# Nanobody changes at a Paenibacillus Tyr recombinase domain-containing protein

Target, a Tyr recombinase domain-containing protein from Paenibacillus (possibly a single domain): MSRITKDELVLFISDLEKYEDIALLLCTFLGITREELSTLTVNSVLKDDLFLYDRDKTRVFNYNDTSEHQLLRSLLARMNEEEIRNISRNMDERFVRLGELINMKNMTFDYIRASGKEAGTF

Starting nanobody, numbered sequentially along the chain: QVQLQESGGGLVQAGGSLKLSCTASGLTSSLFAMGWFRQIARKKREFVASIDLRLGIPNYLDSVKGRFIISRDDAKNTLYLQMNSLKPEDTAVYYCAARVRGGRVISSSAYDYWGQGTQVTVSS

Modelled complex:
Amino acid sequence: MSRITKDELVLFISDLEKYEDIALLLCTFLGITREELSTLTVNSVLKDDLFLYDRDKTRVFNYNDTSEHQLLRSLLARMNEEEIRNISRNMDERFVRLGELINMKNMTFDYIRASGKEAGTF
Amino acid sequence: QVQLQESGGGLVQAGGSLKLSCTASGLTSSLFAMGWFRQIARKKREFVASIDLRLGIPNYLDSVKGRFIISRDDAKNTLYLQMNSLKPEDTAVYYCAARVRGGRVISSSAYDYWGQGTQVTVSS
């Protein structure tokens, strides 16, 4: 299965209305893990950083100057608490539905994350 | 209701530049995205470029990427297309388009409002 490129991801997110779907795709493409996504709140979202938790472990996701990082920064700053918590809600089912919109069978968290890694985002 | 008016077309030699403008009027607060399509006679309209009005995300047809730059002036409700390094194959009628919801960026059927078009002719 071919990897989705950065340009293809950007085109696809431009089709989408819901911020939580855009954020799910961007976060996943940028190497944020399932566990980190599941713990996001408005308190995770800082001006220049994103504070991530994986159980007892924490890390700071620093936004760099790339367009995908700046897009995520801008997007998260516009989302309310409910939208941020919804980023991870039912994510596997939502990946299937998002894949259907672009006729991509087997669009999954792992596929998008692997695509991001191949693109060098993490 | 949204009305779109293009301007800036004309005749230019290959390698030259033109800047297209599209002014939006009416209920412009409803707009989700704006873009440019082009049409050669008897062919379907081809996507050229778009910009998302929420997040500012640009998208380009591969053959114009690096040569064309889409931008907007929010205060004037005006969309621009800077066209550089023009080639004879860029000759077409260029249409400004706008849409009020999500949908396929490259599909003309996703766009709700259209301008009258402006001719761009690139001579060799």
């Amino acid at each position: 299965m071919s990897r989705i490129t950065k340009d293809e991801l950007v085109l696809f997110i431009s089709d989408l209305e819901k911020y939580e779907d855009i954020a799910l795709l961007l976060c996943t493409f940028l190497g944020i893990t399932r566990e980190e996504l599941s713990t996001l709140t408005v308190n995770s979202v800082l001006k220049d950083d994103l504070f991530l938790y994986d159980r007892d472990k924490t890390r700071v996701f620093n936004y760099n100057d790339t367009s995908e990082h700046q897009l995520l920064r801008s997007l998260l700053a516009r989302m309310n608490e409910e939208e941020i918590r919804n980023i991870s809600r039912n994510m596997d089912e939502r990946f299937v539905r998002l894949g259907e919109l672009i006729n991509m069978k087997n669009m999954t968290f792992d596929y998008i994350r692997a695509s991001g890694k191949e693109a060098g985002t993490f | 209701q949204v009305q779109l008016q293009e301007s800036g077309g004309g005749l230019v030699q290959a390698g030259g530049s033109l800047k297209l403008s599209c002014t939006a009027s009416g209920l412009t607060s409803s707009l989700f995205a704006m873009g440019w399509f082009r049409q050669i006679a008897r062919k379907k309209r081809e996507f050229v470029a778009s910009i998302d009005l929420r997040l500012g995300i640009p998208n380009y047809l591969d053959s114009v990427k690096g040569r064309f730059i889409i931008s907007r002036d929010d205060a004037k409700n005006t969309l621009y297309l800077q066209m550089n390094s023009l080639k004879p194959e860029d000759t077409a009628v260029y249409y400004c388009a706008a849409r009020v919801r999500g949908g396929r960026v490259i599909s003309s059927s996703a766009y709700d409002y259209w301008g009258q078009g402006t001719q761009v002719t690139v001579s060799s």

All structures and binding outcomes here are computed predictions, and none was measured.

## CDR3 near the target's Leu11 and Ser14

How does I106S, in CDR3, compare with the starting design?

Prediction: It is predicted to be severely damaging. Ile106 only grazes the target's Leu11, and serine makes no lasting contact, although the binder's Arg104 gains a hydrogen bond to the backbone of target Leu101. So small a lost contact hardly explains the result; isoleucine may also support the loop's shape.

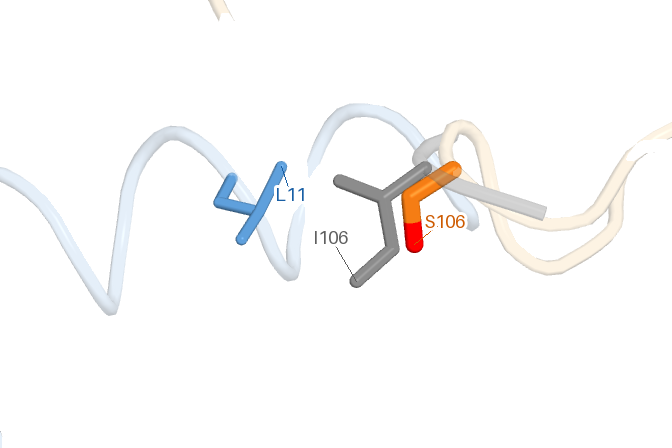
I106S beside target Leu11, with the old side chain gray, the new one orange and target residues blue. The close-ups each come from a single predicted structure, whose polar contacts are dashed; the text follows the consensus of the predictions, so the two can differ.

What does S108V do, further along CDR3?

Prediction: Predicted binding is essentially unchanged. Neither serine nor valine engages the target steadily, which may be why the swap is tolerated. The starting sequence remains the working design.

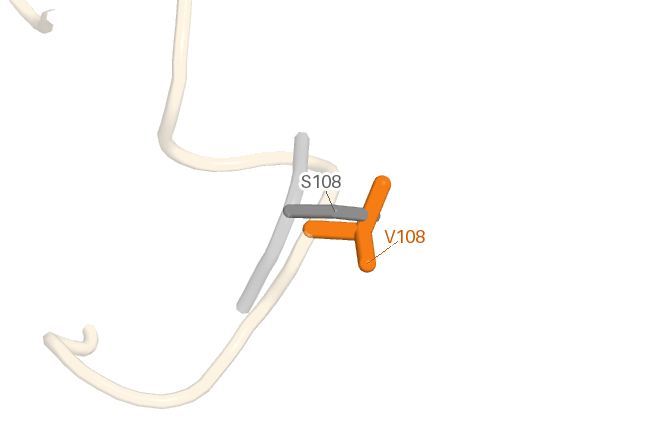
S108V, with no target residue near enough to draw.

What happens with R99G, near the start of CDR3?

Prediction: This variant underperforms badly in silico. Arg99 hydrogen-bonds to the backbone of target Ser14, whereas the glycine variant cannot be placed reliably on the target. Losing a long, charged side chain and adding flexibility could both unsettle the loop.

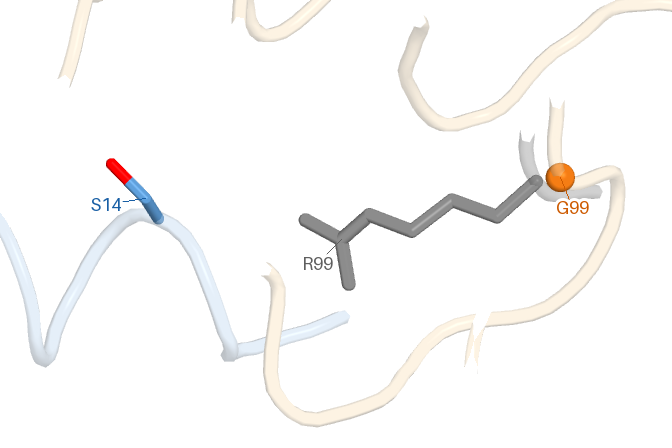
R99G with target Ser14.

## CDR2 and CDR3 along the target's helices

How does P58I fare in CDR2?

Prediction: It is predicted to improve binding and enters the working design. Neither residue has a persistent target contact, so contacts do not explain the gain. Replacing proline may let the backbone position neighboring residues better.

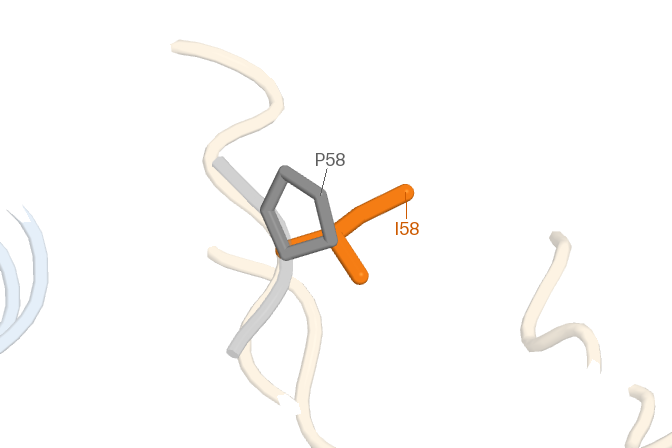
P58I, with no target residue close enough to show.

What is the effect of I106R in CDR3?

Prediction: Predicted binding is sharply reduced. Arginine rests against target Leu11, which isoleucine only brushed, but the binder's Asn59 loses its own contact with that leucine. Since serine also fared poorly, this position seems to prefer a hydrophobic side chain.

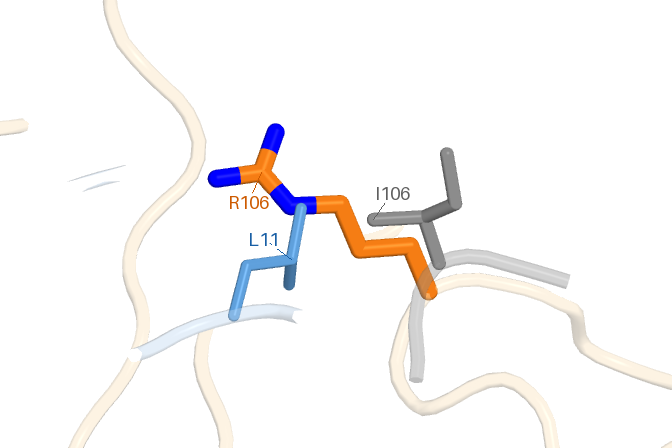
I106R with target Leu11.

Where does I57N, in CDR2, leave the design?

Prediction: The change is predicted to impair binding. Asparagine keeps isoleucine's contact with target Leu71 and adds a hydrogen bond to Ser14, while the binder's Leu55 reaches target Ile22. These extra contacts do not account for a decline, but burying a polar amide beside leucine may cost more than the bond returns.

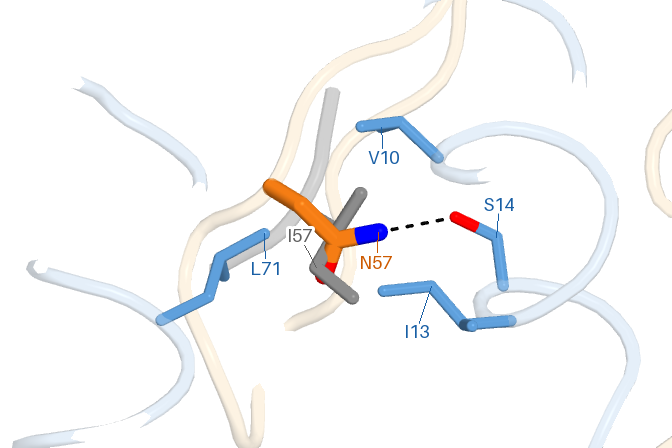
I57N among target Val10, Ile13, Ser14 and Leu71.

What follows from L55Q in the same loop?

Prediction: A large drop in binding is predicted. Leu55 lies against the target's Tyr19, Leu71, Leu75 and Arg78, and with glutamine no dependable bound arrangement emerges. A polar amide probably suits this largely hydrophobic patch poorly.

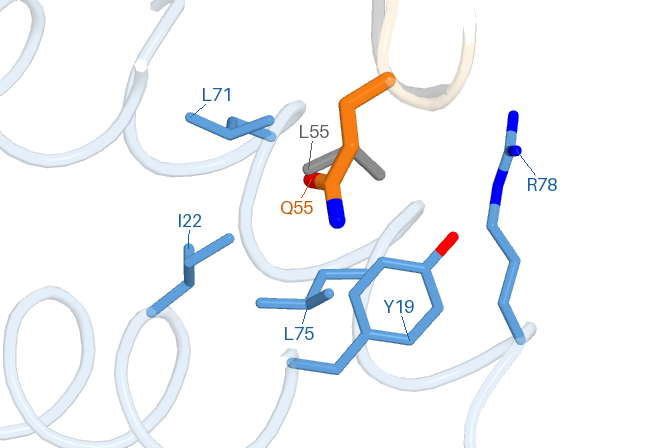
L55Q overlaid on the earlier design's pose, with target Tyr19, Ile22, Leu71, Leu75 and Arg78.

## The target's Ser14 to Tyr19 stretch

How does the CDR3 pair G103N/V105M perform?

Prediction: It is predicted to be highly damaging. In the working design, Gly103 and Val105 both hydrogen-bond through their backbones to target Asp15, and the valine also nestles against Leu11, Ser14 and Asp15. The variant's position on the target is uncertain. Larger side chains may crowd this close approach, though neither change can be blamed alone.

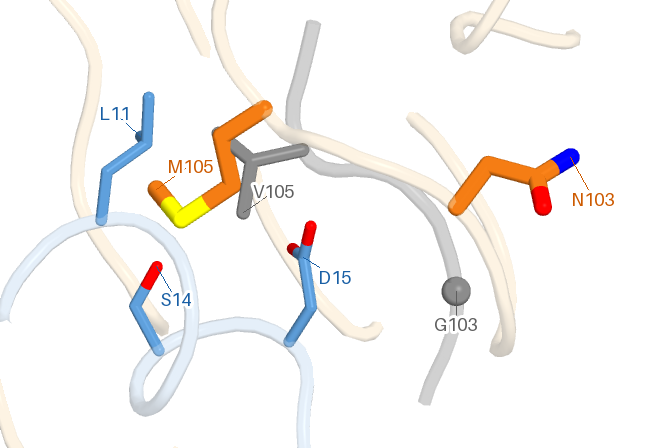
G103N/V105M with target Leu11, Ser14 and Asp15.

What about R99K in CDR3?

Prediction: Lysine outperforms arginine in silico, and R99K joins P58I in the working design. The hydrogen bond to the backbone of target Ser14 disappears with no steady replacement, so contacts do not explain the improvement. That bond is evidently dispensable. Taken with the glycine result, this suggests that length or positive charge matters more here.

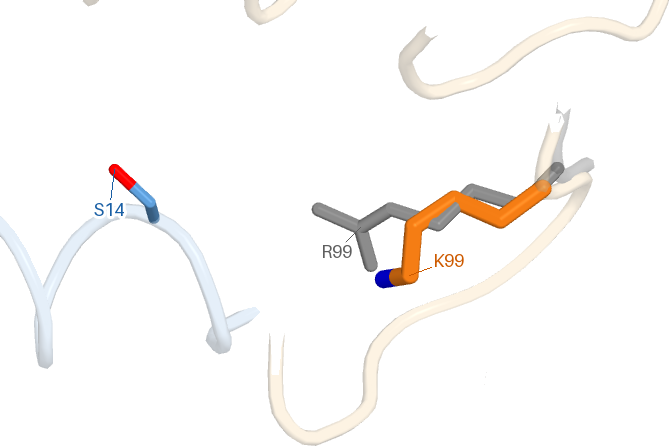
R99K with target Ser14.

What comes of F32R/R54M, spanning CDR1 and CDR2?

Prediction: Predicted binding is greatly reduced. Position 32 trades phenylalanine's contact with target Glu17 for a hydrogen bond to the Leu16 backbone. Met54 keeps the contact with target Tyr19 and the backbone bond to Arg78, but cannot make arginine's bonds to the Leu16 and Glu17 backbone.

The binder's Leu55 also loses target Leu71, Leu75 and Arg78, while Ile57 gains Val10. The pair appears to dislodge CDR2 from its hydrophobic patch, with each change's share unknown.

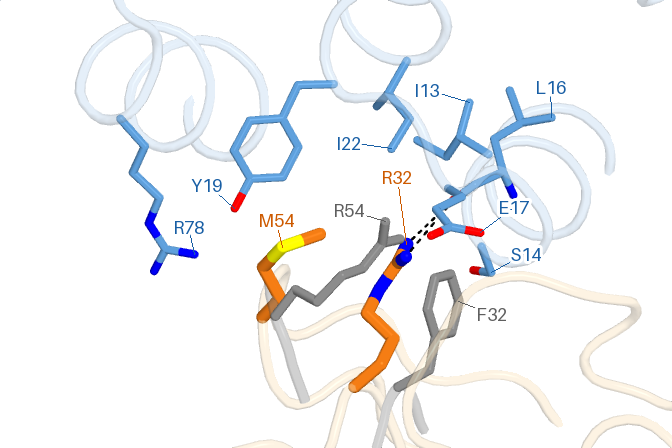
F32R/R54M with target Ile13, Ser14, Leu16, Glu17, Tyr19, Ile22 and Arg78.

## The Leu71 patch and neighboring loop contacts

How does L55F, in CDR2, compare with the working design?

Prediction: It underperforms in silico. Phenylalanine retains leucine's contacts with target Leu71, Leu75 and Arg78 and adds Tyr19, but the binder's Arg54 loses its contact with that tyrosine. In these surroundings, the larger ring may compete with its neighbor for space.

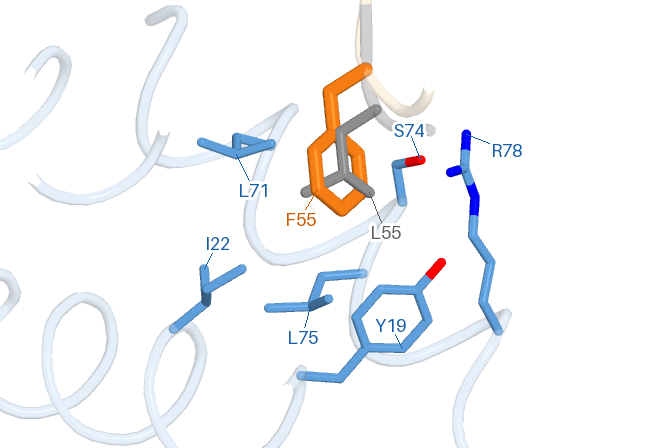
L55F with target Tyr19, Ile22, Leu71, Ser74, Leu75 and Arg78.

What results from N59D/G102W, in CDR2 and CDR3?

Prediction: The pair is predicted to impair binding severely, and no trustworthy complex is obtained. Beforehand, Asn59 touches target Leu11 and hydrogen-bonds to Ser14, while the Gly102 backbone bonds to Glu17. A negative charge near an acidic target surface, a bulky ring in place of glycine, or both could be responsible.

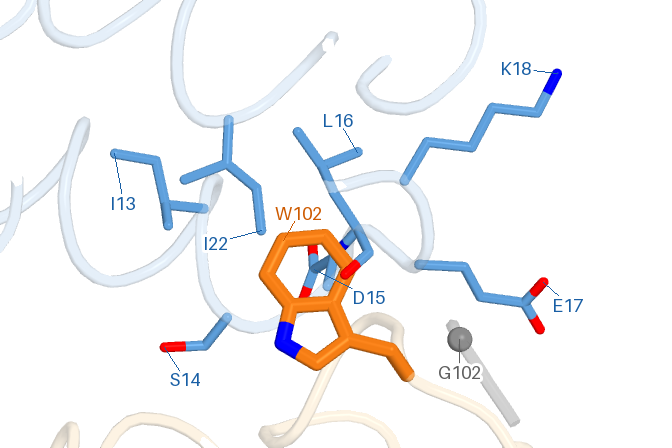
G102W laid onto the earlier design's pose, with target Ile13 through Lys18 and Ile22.

How does F32S/L55Y fare across CDR1 and CDR2?

Prediction: It falls far below the working design in silico. Phe32 had leaned on target Glu17, and Leu55 on Leu71, Leu75 and Arg78; the variant has no well-defined placement. Serine removes a broad contact surface and tyrosine brings a hydroxyl to a hydrophobic patch, but their effects cannot be separated.

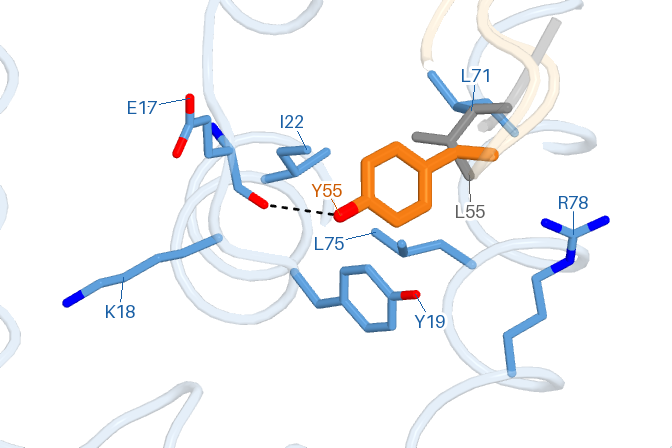
F32S/L55Y with target Glu17, Lys18, Tyr19, Ile22, Leu71, Leu75 and Arg78.

What does R104N/V105T do in CDR3?

Prediction: It is predicted to be strongly damaging, leaving the bound geometry unresolved. In the working design, Arg104 forms a salt bridge with target Asp15, while Val105 contacts Leu11 and Ser14 and bonds to Asp15 through its backbone. Asparagine removes the charge and threonine replaces a methyl with a hydroxyl; either could contribute.

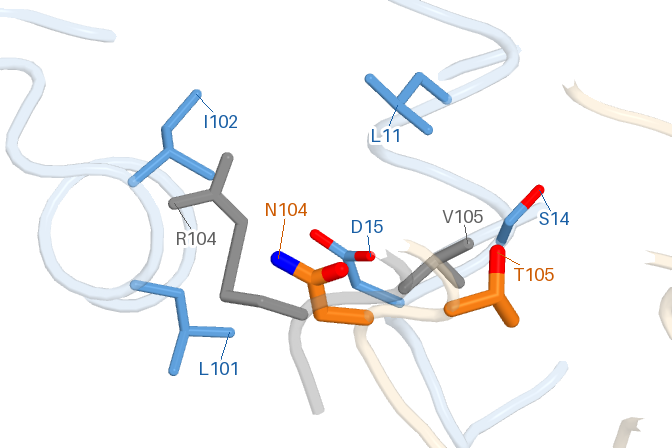
R104N/V105T superposed on the earlier design's pose, with target Leu11, Ser14, Asp15, Leu101 and Ile102.

What is the outcome of R101K/G102P in the same loop?

Prediction: Predicted binding is reduced. Lys101 gives up arginine's faint contact with target Glu17. Pro102 touches Glu17 but loses glycine's backbone hydrogen bond, consistent with proline having no backbone NH. The binder's Phe32 also loses Glu17, and Val105 loses target Leu11, so the pair may shift the loop.

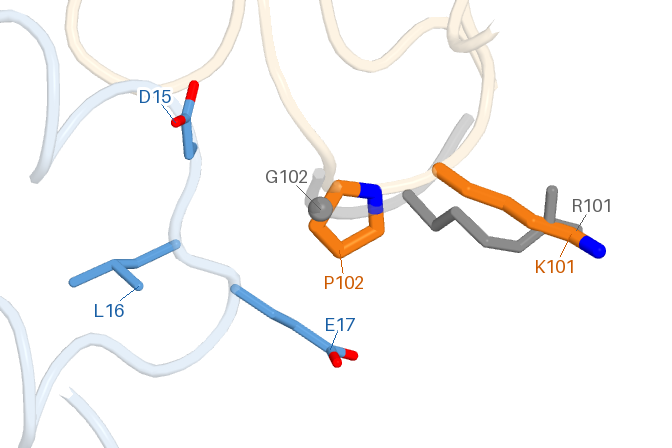
R101K/G102P with target Asp15, Leu16 and Glu17.

How does the CDR2 pair L55F/I57A perform?

Prediction: It is predicted to be advantageous, and both changes are kept. Phe55 retains leucine's contacts with target Leu71 and Leu75, leaves Arg78, and reaches Ile13, Ile22 and Ser74. Ala57 still touches target Leu71, while the binder's Ile106 loses Leu11.

L55F alone was unfavorable in this same background, so the smaller neighbor probably gives the ring room to settle between the helices. I57A alone was not tested.

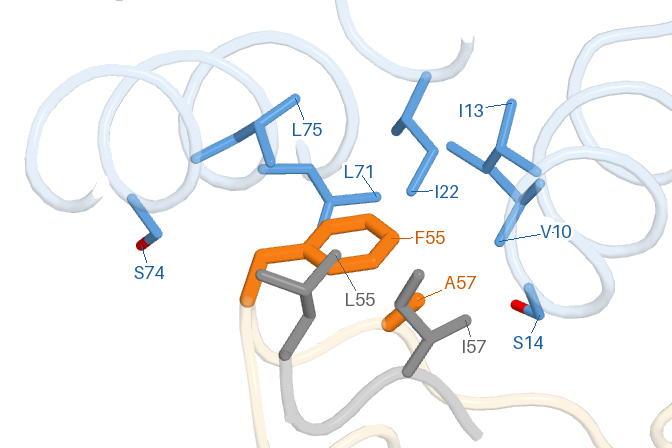
L55F/I57A with target Val10, Ile13, Ser14, Ile22, Leu71, Ser74 and Leu75.

## What the target favors

The best design overall carries L55F/I57A/P58I/R99K. It far outperforms the start in silico, and its interface is modelled with confidence.

Final nanobody: QVQLQESGGGLVQAGGSLKLSCTASGLTSSLFAMGWFRQIARKKREFVASIDLRFGAINYLDSVKGRFIISRDDAKNTLYLQMNSLKPEDTAVYYCAAKVRGGRVISSSAYDYWGQGTQVTVSS

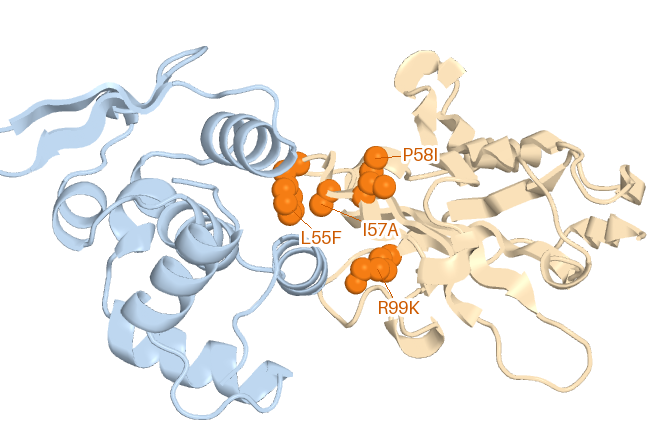
The final complex, with the target pale blue, the binder pale orange and changed side chains as orange spheres.

The predictions favor a hydrophobic residue at binder position 55, against the target's Ile13, Ile22, Leu71 and Leu75. Phenylalanine is preferred when paired with a small Ala57, and leucine when Ile57 remains. Isoleucine at 58 and lysine at 99 help without steady target contacts.

The remaining interface is largely polar. The binder's Arg54 bonds to the backbone of target Leu16 and Glu17, Asn59 bonds to Ser14, Lys65 pairs with Asp7, and Phe32 rests on Glu17. Gly102, Gly103 and Val105 use their backbones to hold target Glu17 and Asp15. Keeping these residues and Arg104 is the cautious choice, though they were changed only in pairs and Lys65 not at all.

The predictions argue against polar amides at 55 or 57, glycine at 99, and serine or arginine at 106. Less certainly, they disfavor bulk or proline in place of the glycines at 102 and 103.